The binder covers a patch of Lactobacillaceae diadenosine tetraphosphate (Ap4A) hydrolase where a helix face lies beside an exposed strand edge and its flanking loops. The binder is an 85-residue miniprotein. Every structure and outcome here is computed, with no measured affinity to back it.

Target sequence: MEKAACVFCQRKNIKIVLENELAVAFWDSHPVNKGHLLIIPKAHKVTYFDLSDAELLAINALSRQGKALIDQTFSPAGYNVGFNVGHYGGQTVMHCHCHLIPRYIDDDPHPAGGIRKLLPNGGEI

Starting binder sequence: MANFNEWPPGFEEFLAHVPDALVDRLSSEEAQREMLALLRRFIPGASIKVSDQFVFFFDGDGEIVAAMSKTMLKRYAREIRRARQ

Predicted structure:
């Protein structure tokens, strides 16, 4: 199902760089690091937990292709991969999107913990 | 790095002239030279890099301005040509 009000459903306004049967990938317009890629289902699904198994596999396939594209474009040193789910998980566009965020040497002086640093005490290792 | 969500100047005009057959042959050095010559008609000094699945486009300053799958390159070229009819 597509929704006319959803900016991710209006894909003619999006420069798609990768596509398969159930998913597309495109560069984030507000990247946290160069090469920040978004991967979305073609159907309007709100959260990660609304995805079918087939959609999960489609998004995973594009995440691996996206890594290859980003590696060849920017040569990052690492990645964060994940979904924000719901308002209090930080989701701001209510069309499910996987973040593939390339990481570079020294982009964070204290890289340990990664995703755990979402909360004030989460990065303490 | 340039904003990949917008076509750089000259790139849309370049895409309008990219035939499917050129993209289909892009693994060959001859096709890559043809694609580069075509690109340079619209973006002076540009260069390309081609891998198994992807095409990378660089402007005259060596800055990357677009990167996409060969499949998406062919689709966008078709879409732009159709929109100009």
């Amino acid at each position: 199902m597509e929704k006319a009000a959803c900016v991710f459903c209006q894909r003619k306004n999006i420069k798609i760089v990768l596509e398969n049967e159930l998913a597309v990938a495109f560069w984030d317009s507000h990247p946290v690091n160069k090469g920040h890629l978004l991967i979305i289902p073609k159907a309007h699904k709100v959260t990660y937990f609304d995805l079918s198994d087939a959609e999960l596999l489609a998004i995973n396939a594009l995440s691996r292709q996206g890594k290859a594209l980003i590696d060849q474009t920017f040569s990052p040193a690492g990645y964060n991969v994940g979904f924000n789910v719901g308002h209090y998980g930080g989701q701001t566009v209510m069309h499910c999107h996987c973040h593939l965020i390339p990481r570079y040497i020294d982009d964070d002086p204290h890289p340990a913990g990664g995703i755990r640093k979402l909360l004030p005490n989460g990065g303490e290792i | 790095m340039a904003n990949f969500n917008e076509w750089p100047p000259g790139f849309e005009e370049f895409l309008a002239h990219v035939p499917d057959a050129l993209v289909d042959r892009l693994s060959s050095e001859e096709a890559q030279r043809e694609m580069l010559a075509l690109l340079r008609r619209f973006i002076p000094g540009a260069s390309i890099k081609v891998s198994d699945q992807f095409v990378f486009f660089f402007d005259g300053d060596g800055e990357i301005v677009a990167a996409m799958s060969k499949t998406m390159l062919k689709r966008y070229a078709r879409e732009i040509r159709r929109a100009r009819q």

In the starting model, binder F54, F56 and I64 lie along the target helix, binder S69 pairs backbone to backbone with target V17, and the binder's fourth helix sits beside that strand. Mutations always refer to the binder. Each mutant is built on and compared with the parent sequence, the best design up to that point.

F56Q is predicted to be harmless. The phenylalanine, on the binder's second strand, rests against target L69, Q72 and T73. Glutamine trades that packing for a hydrogen bond to T73, while binder F54 gains contact with target Q65. The ring appears dispensable, but the parent sequence stays.

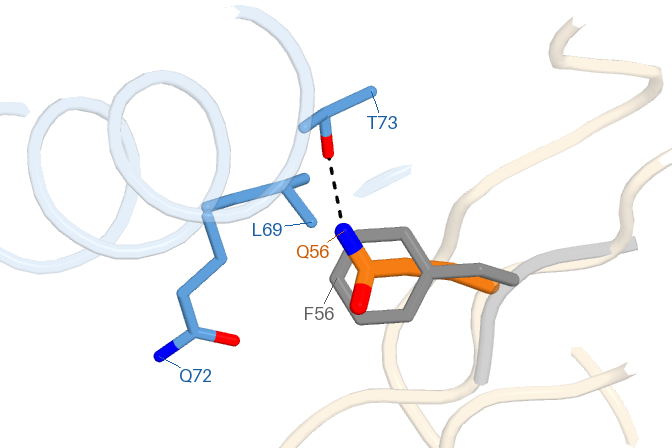
F56Q beside target L69, Q72 and T73, with the old side chain gray, the new one orange and target residues blue. In every panel, a dashed line is a polar contact in that particular model; the text counts only contacts that most of the models share.

F56A is more likely to bind, by the model, and becomes the parent sequence. Alanine only grazes target T73, but binder F54 now reaches target Q65 and binder F58 meets T73. Binder F4 loses target W27, and binder M72 loses target V17. A small side chain may let the neighboring rings settle against the helix.

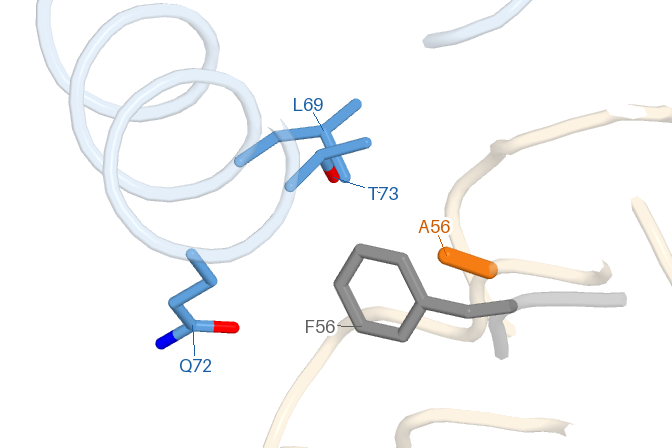
F56A with target L69, Q72 and T73.

W7F leaves predicted binding about the same and is not kept. Either ring in this binder loop lies against target K15, which suggests that the smaller aromatic covers the lysine well enough.

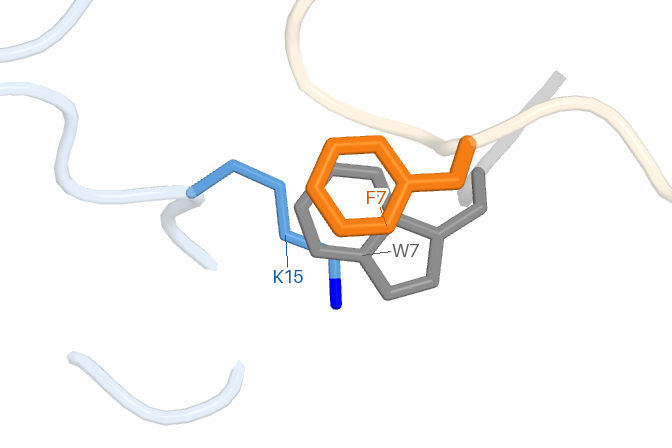
W7F next to target K15.

M72R is predicted to weaken binding. Methionine, on the fourth helix, leans on target I16, whereas the arginine mutant cannot be placed reliably on the target. A charged group may suit this nonpolar contact poorly, though no dependable structure shows it.

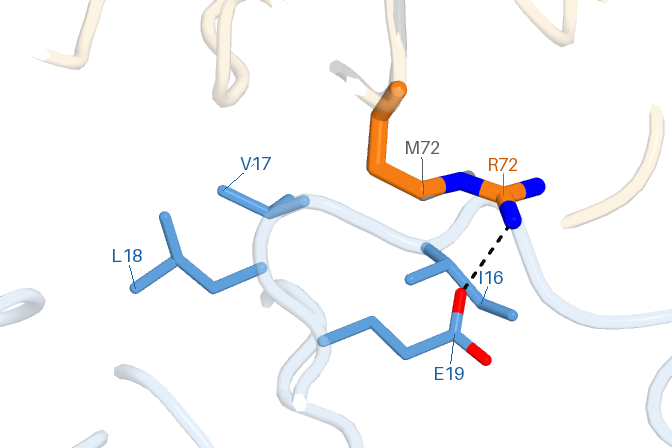
M72R with target I16, V17, L18 and E19.

M72T is also less likely to bind, by the model. Threonine keeps the contact with target I16 and adds a hydrogen bond to the backbone of target V17, while binder F4 gains target W27 and F74. These gains do not explain the decline. Methionine's long, flexible chain may simply fit better, and it stays.

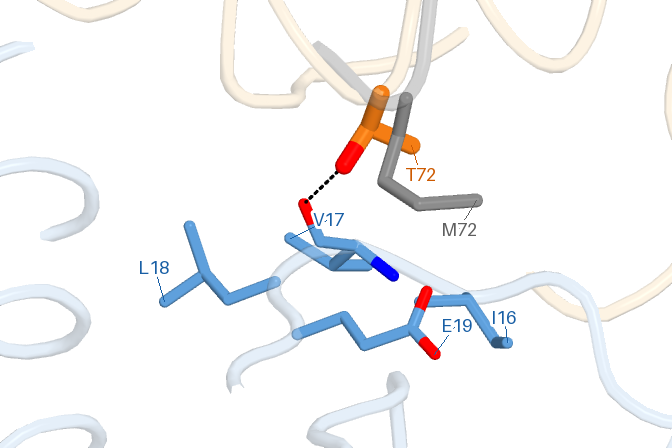
M72T with target I16, V17, L18 and E19.

K49N is predicted to be neutral, and lysine is retained. On the first strand, lysine touches target Q72 and hydrogen bonds to its backbone. Asparagine does both and adds a bond through its own backbone, with no evident benefit.

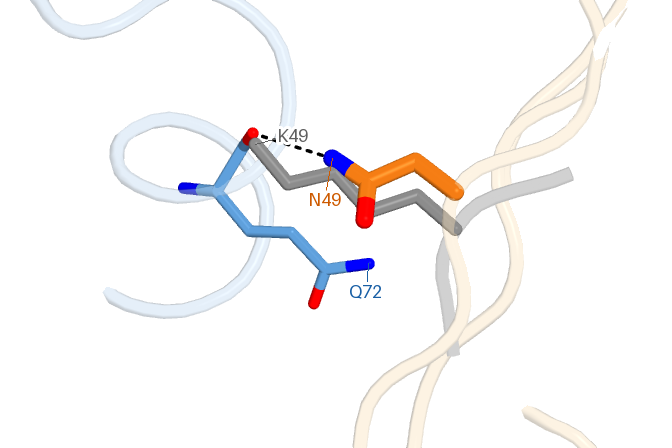
K49N beside target Q72.

A56Y+R75H is predicted to be harmful. In the parent sequence, alanine brushes target T73 and arginine forms a salt bridge with target E19; the mutant has no trustworthy bound arrangement. Restored bulk at position 56 could crowd the helix, and a mostly neutral histidine could lose the charge pairing, but their effects cannot be separated.

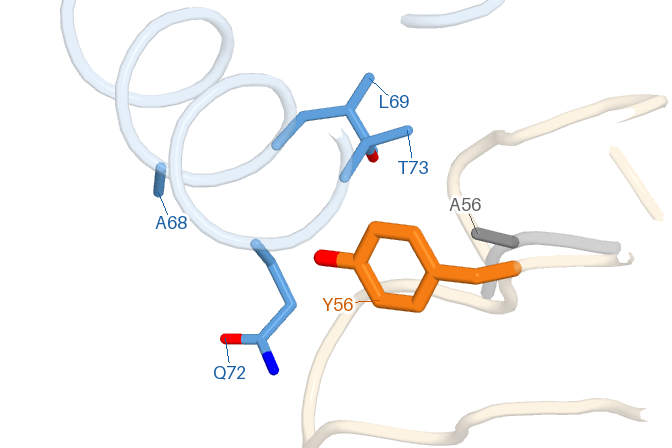
A56Y with target A68, L69, Q72 and T73.

F4Y makes little difference to predicted binding and is set aside. In the parent sequence this loop phenylalanine lies against target N13, which tyrosine only skims. The added hydroxyl seems to find no useful partner.

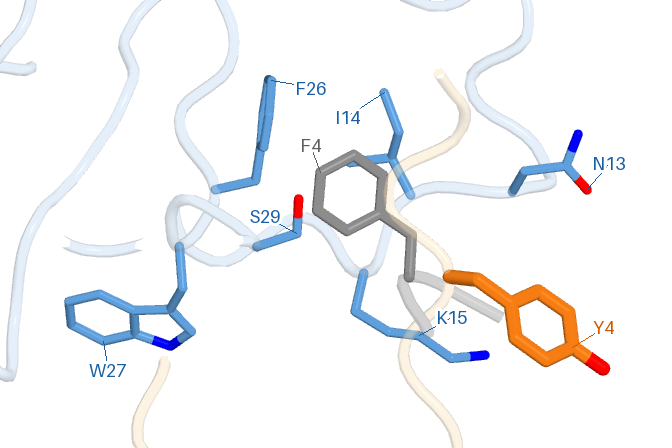
F4Y among target N13, I14, K15, F26, W27 and S29.

By the model, M1T+M72L is less likely to bind. Binder M1 has no consistent target contact in the parent sequence, binder M72 touches target I16, and the mutant's placement is uncertain. The other substitutions at position 72 make leucine the likelier cause, perhaps through its branched shape, although M1T may contribute.

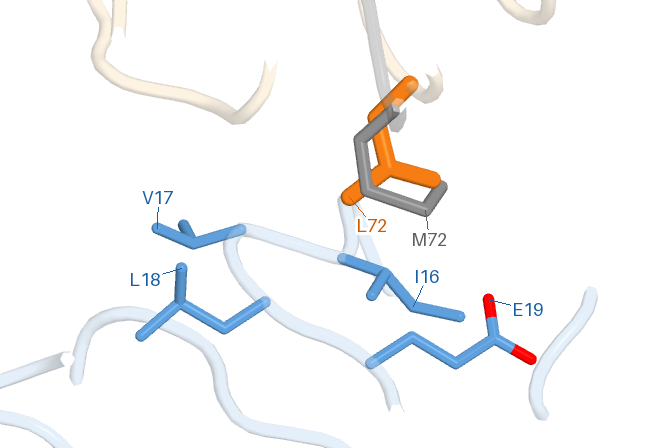
M72L with target I16, V17, L18 and E19.

E6A+R75Y is predicted to be harmless and is not carried forward. Loop position 6 stays at the fringe of target K15. Tyrosine gives up the salt bridge to target E19 and only just reaches target R11, while the backbone of binder A67 gains a hydrogen bond to target W27. The salt bridge appears expendable, at least in this combination.

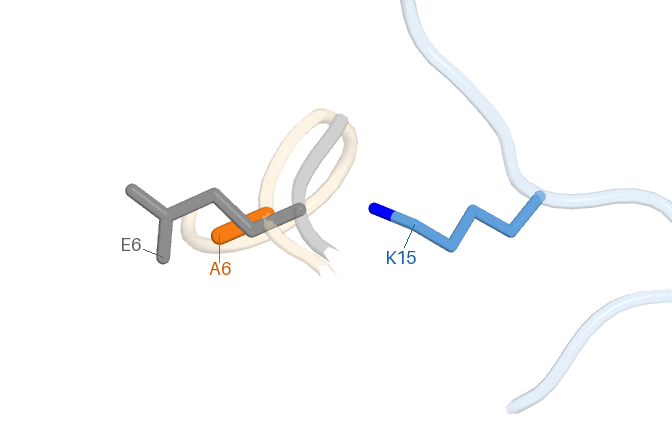
E6A near target K15.

I64V is predicted to strengthen binding greatly, and it joins F56A in the parent sequence. Valine, in the loop before the third strand, keeps isoleucine's contacts with target T73 and F74. The gains lie elsewhere: binder A56 and A67 close onto target T73, and binder M72 regains target V17. Trimming a carbon plausibly lets the binder's sheet sit closer while preserving the hydrophobic contact.

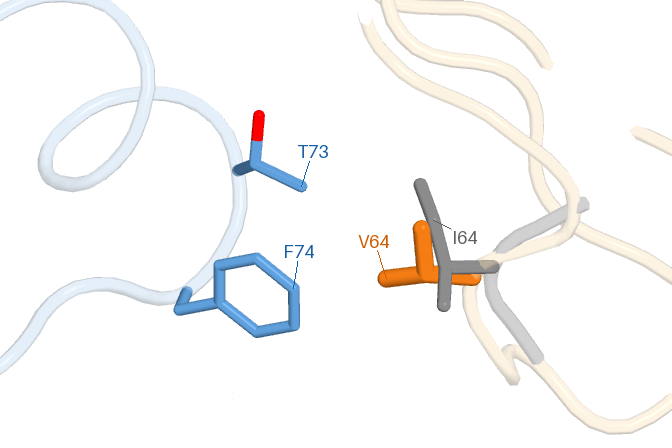
I64V against target T73 and F74.

F4L is predicted to be helpful and enters the parent sequence. Phenylalanine at this stage lies along target W27, D28 and S29, whereas leucine nestles against target W27 and F74, an aromatic pair well suited to an aliphatic side chain. Binder N5 and Y76 also gain hydrogen bonds to the target backbone, at W27 and I14 respectively, so the benefit may extend beyond leucine's own contacts.

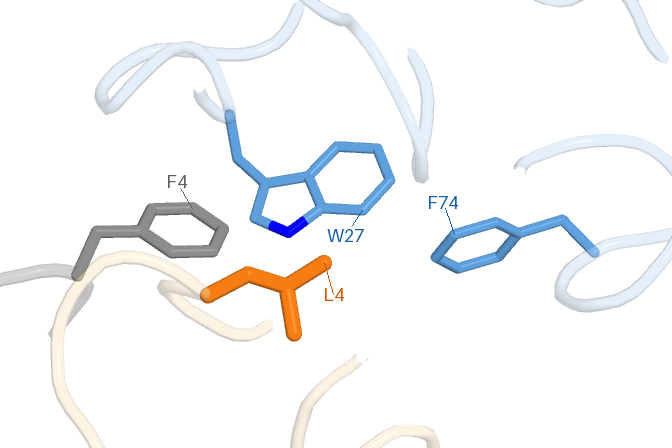
F4L with target W27 and F74, the old binder overlaid on the new pose.

V64Y is far less likely to bind, by the model. Tyrosine still contacts target T73 and F74 and adds a hydrogen bond to target W27, but binder N5 loses its bond to the W27 backbone. The large ring probably obstructs the close fit that valine allows, consistent with valine outperforming isoleucine.

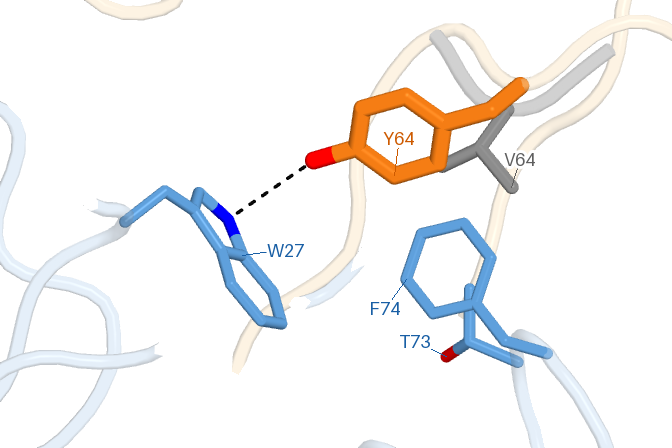
V64Y with target W27, T73 and F74.

G10P+I80Y is predicted to strengthen binding, and both mutations pass into the parent sequence. Position 10, in the first helix, has no persistent target contact as either residue. In the fourth helix, isoleucine likewise has none, and tyrosine makes only glancing contact with target K15. The contacts do not account for the gain. Proline might stiffen the binder, but neither mutation can be credited alone.

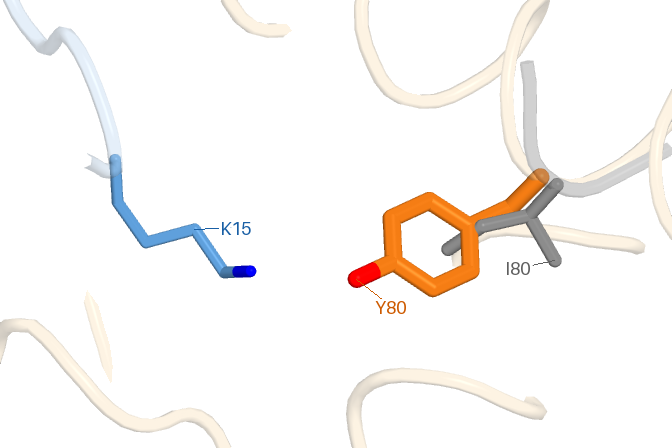
I80Y near target K15.

F54E+A67Q is predicted to be very harmful. The second-strand phenylalanine spans target L18, Q65, A68 and L69, of which glutamate keeps only L69. On the third strand, glutamine contacts target W27, L69 and T73 and hydrogen bonds to T73 and the L69 backbone, but alanine's backbone bond to W27 is gone. Binder N5, A56 and M72 also lose their hold on target K15, T73 and V17, respectively. Charge on a largely nonpolar patch and extra bulk in a tight space could both contribute.

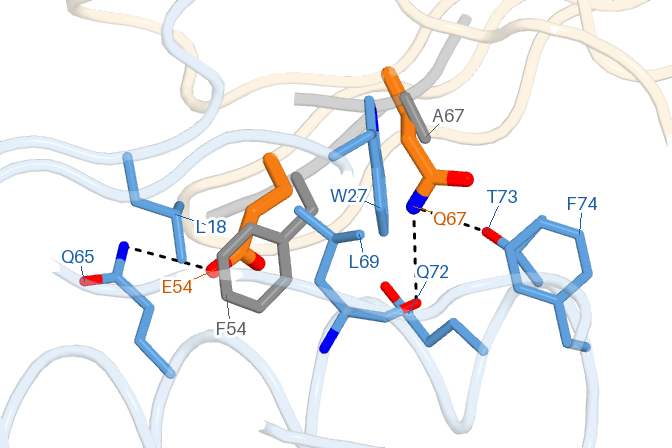
F54E+A67Q with target L18, W27, Q65, L69, Q72, T73 and F74.

For A66P, the prediction is weaker binding. Neither residue at this third-strand position makes lasting contact with the target. Binder S69 gains a hydrogen bond to the backbone of target V17, while binder N5 loses its bond to that of target K15. The effect is probably indirect, since proline lacks an amide hydrogen and can distort a strand.

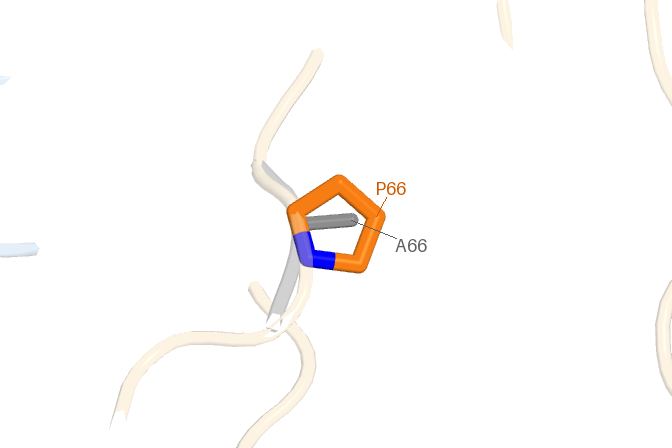
A66P, with no target residue near enough to draw.

F54Y is about as likely to bind as the parent sequence, by the model, and is not adopted. Tyrosine covers the same target L18, Q65, A68 and L69, suggesting that the ring does the work and the hydroxyl is tolerated.

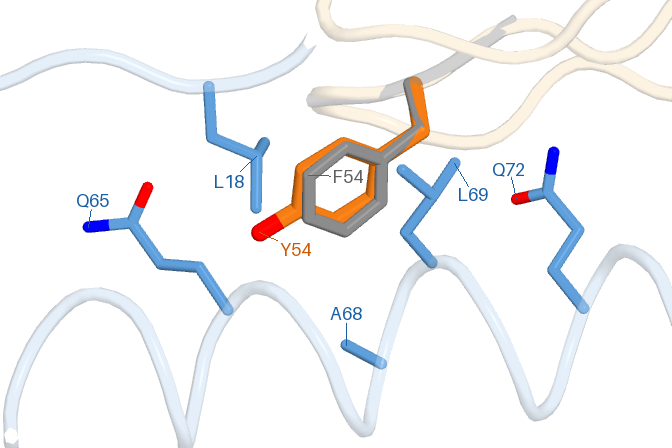
F54Y with target L18, Q65, A68, L69 and Q72.

The best design of the series is F4L+G10P+F56A+I64V+I80Y. It has a confidently modelled interface and is predicted to be far more likely to bind than the start.

Final binder sequence: MANLNEWPPPFEEFLAHVPDALVDRLSSEEAQREMLALLRRFIPGASIKVSDQFVAFFDGDGEVVAAMSKTMLKRYAREYRRARQ

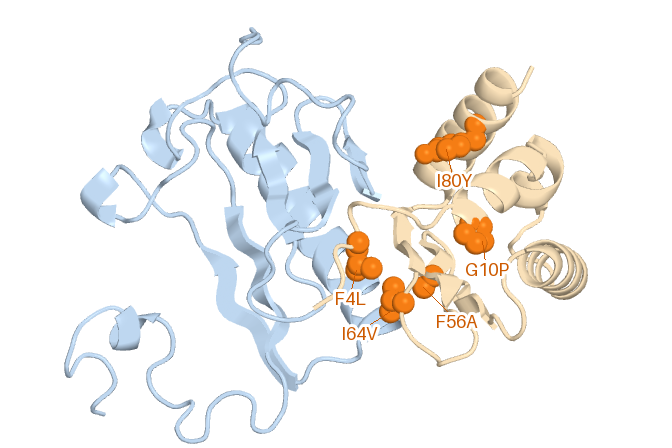
The final complex, with the target pale blue, the binder pale orange and side chains that differ from the start as orange spheres.

The predictions favor a binder that fits closely against the target helix. That means an aromatic ring at binder position 54 over target L18, Q65, A68 and L69, with small residues around target T73: alanine at 56, valine at 64 and possibly alanine at 67. Leucine at binder position 4 suits target W27 and F74. Along the strand edge, the favored design keeps binder S69 paired with target V17, methionine at 72 over target I16 and V17, and an aromatic at 7 against target K15. Binder P10 and Y80 are favored as a pair, while positions 49 and 75 show some tolerance.

The predictions argue against bulk at binder position 64, proline at 66, replacing M72, and combining a charge at 54 with a longer side chain at 67. Added hydrogen bonds alone do not reliably improve modelled binding on this surface, where snug nonpolar packing appears to matter more.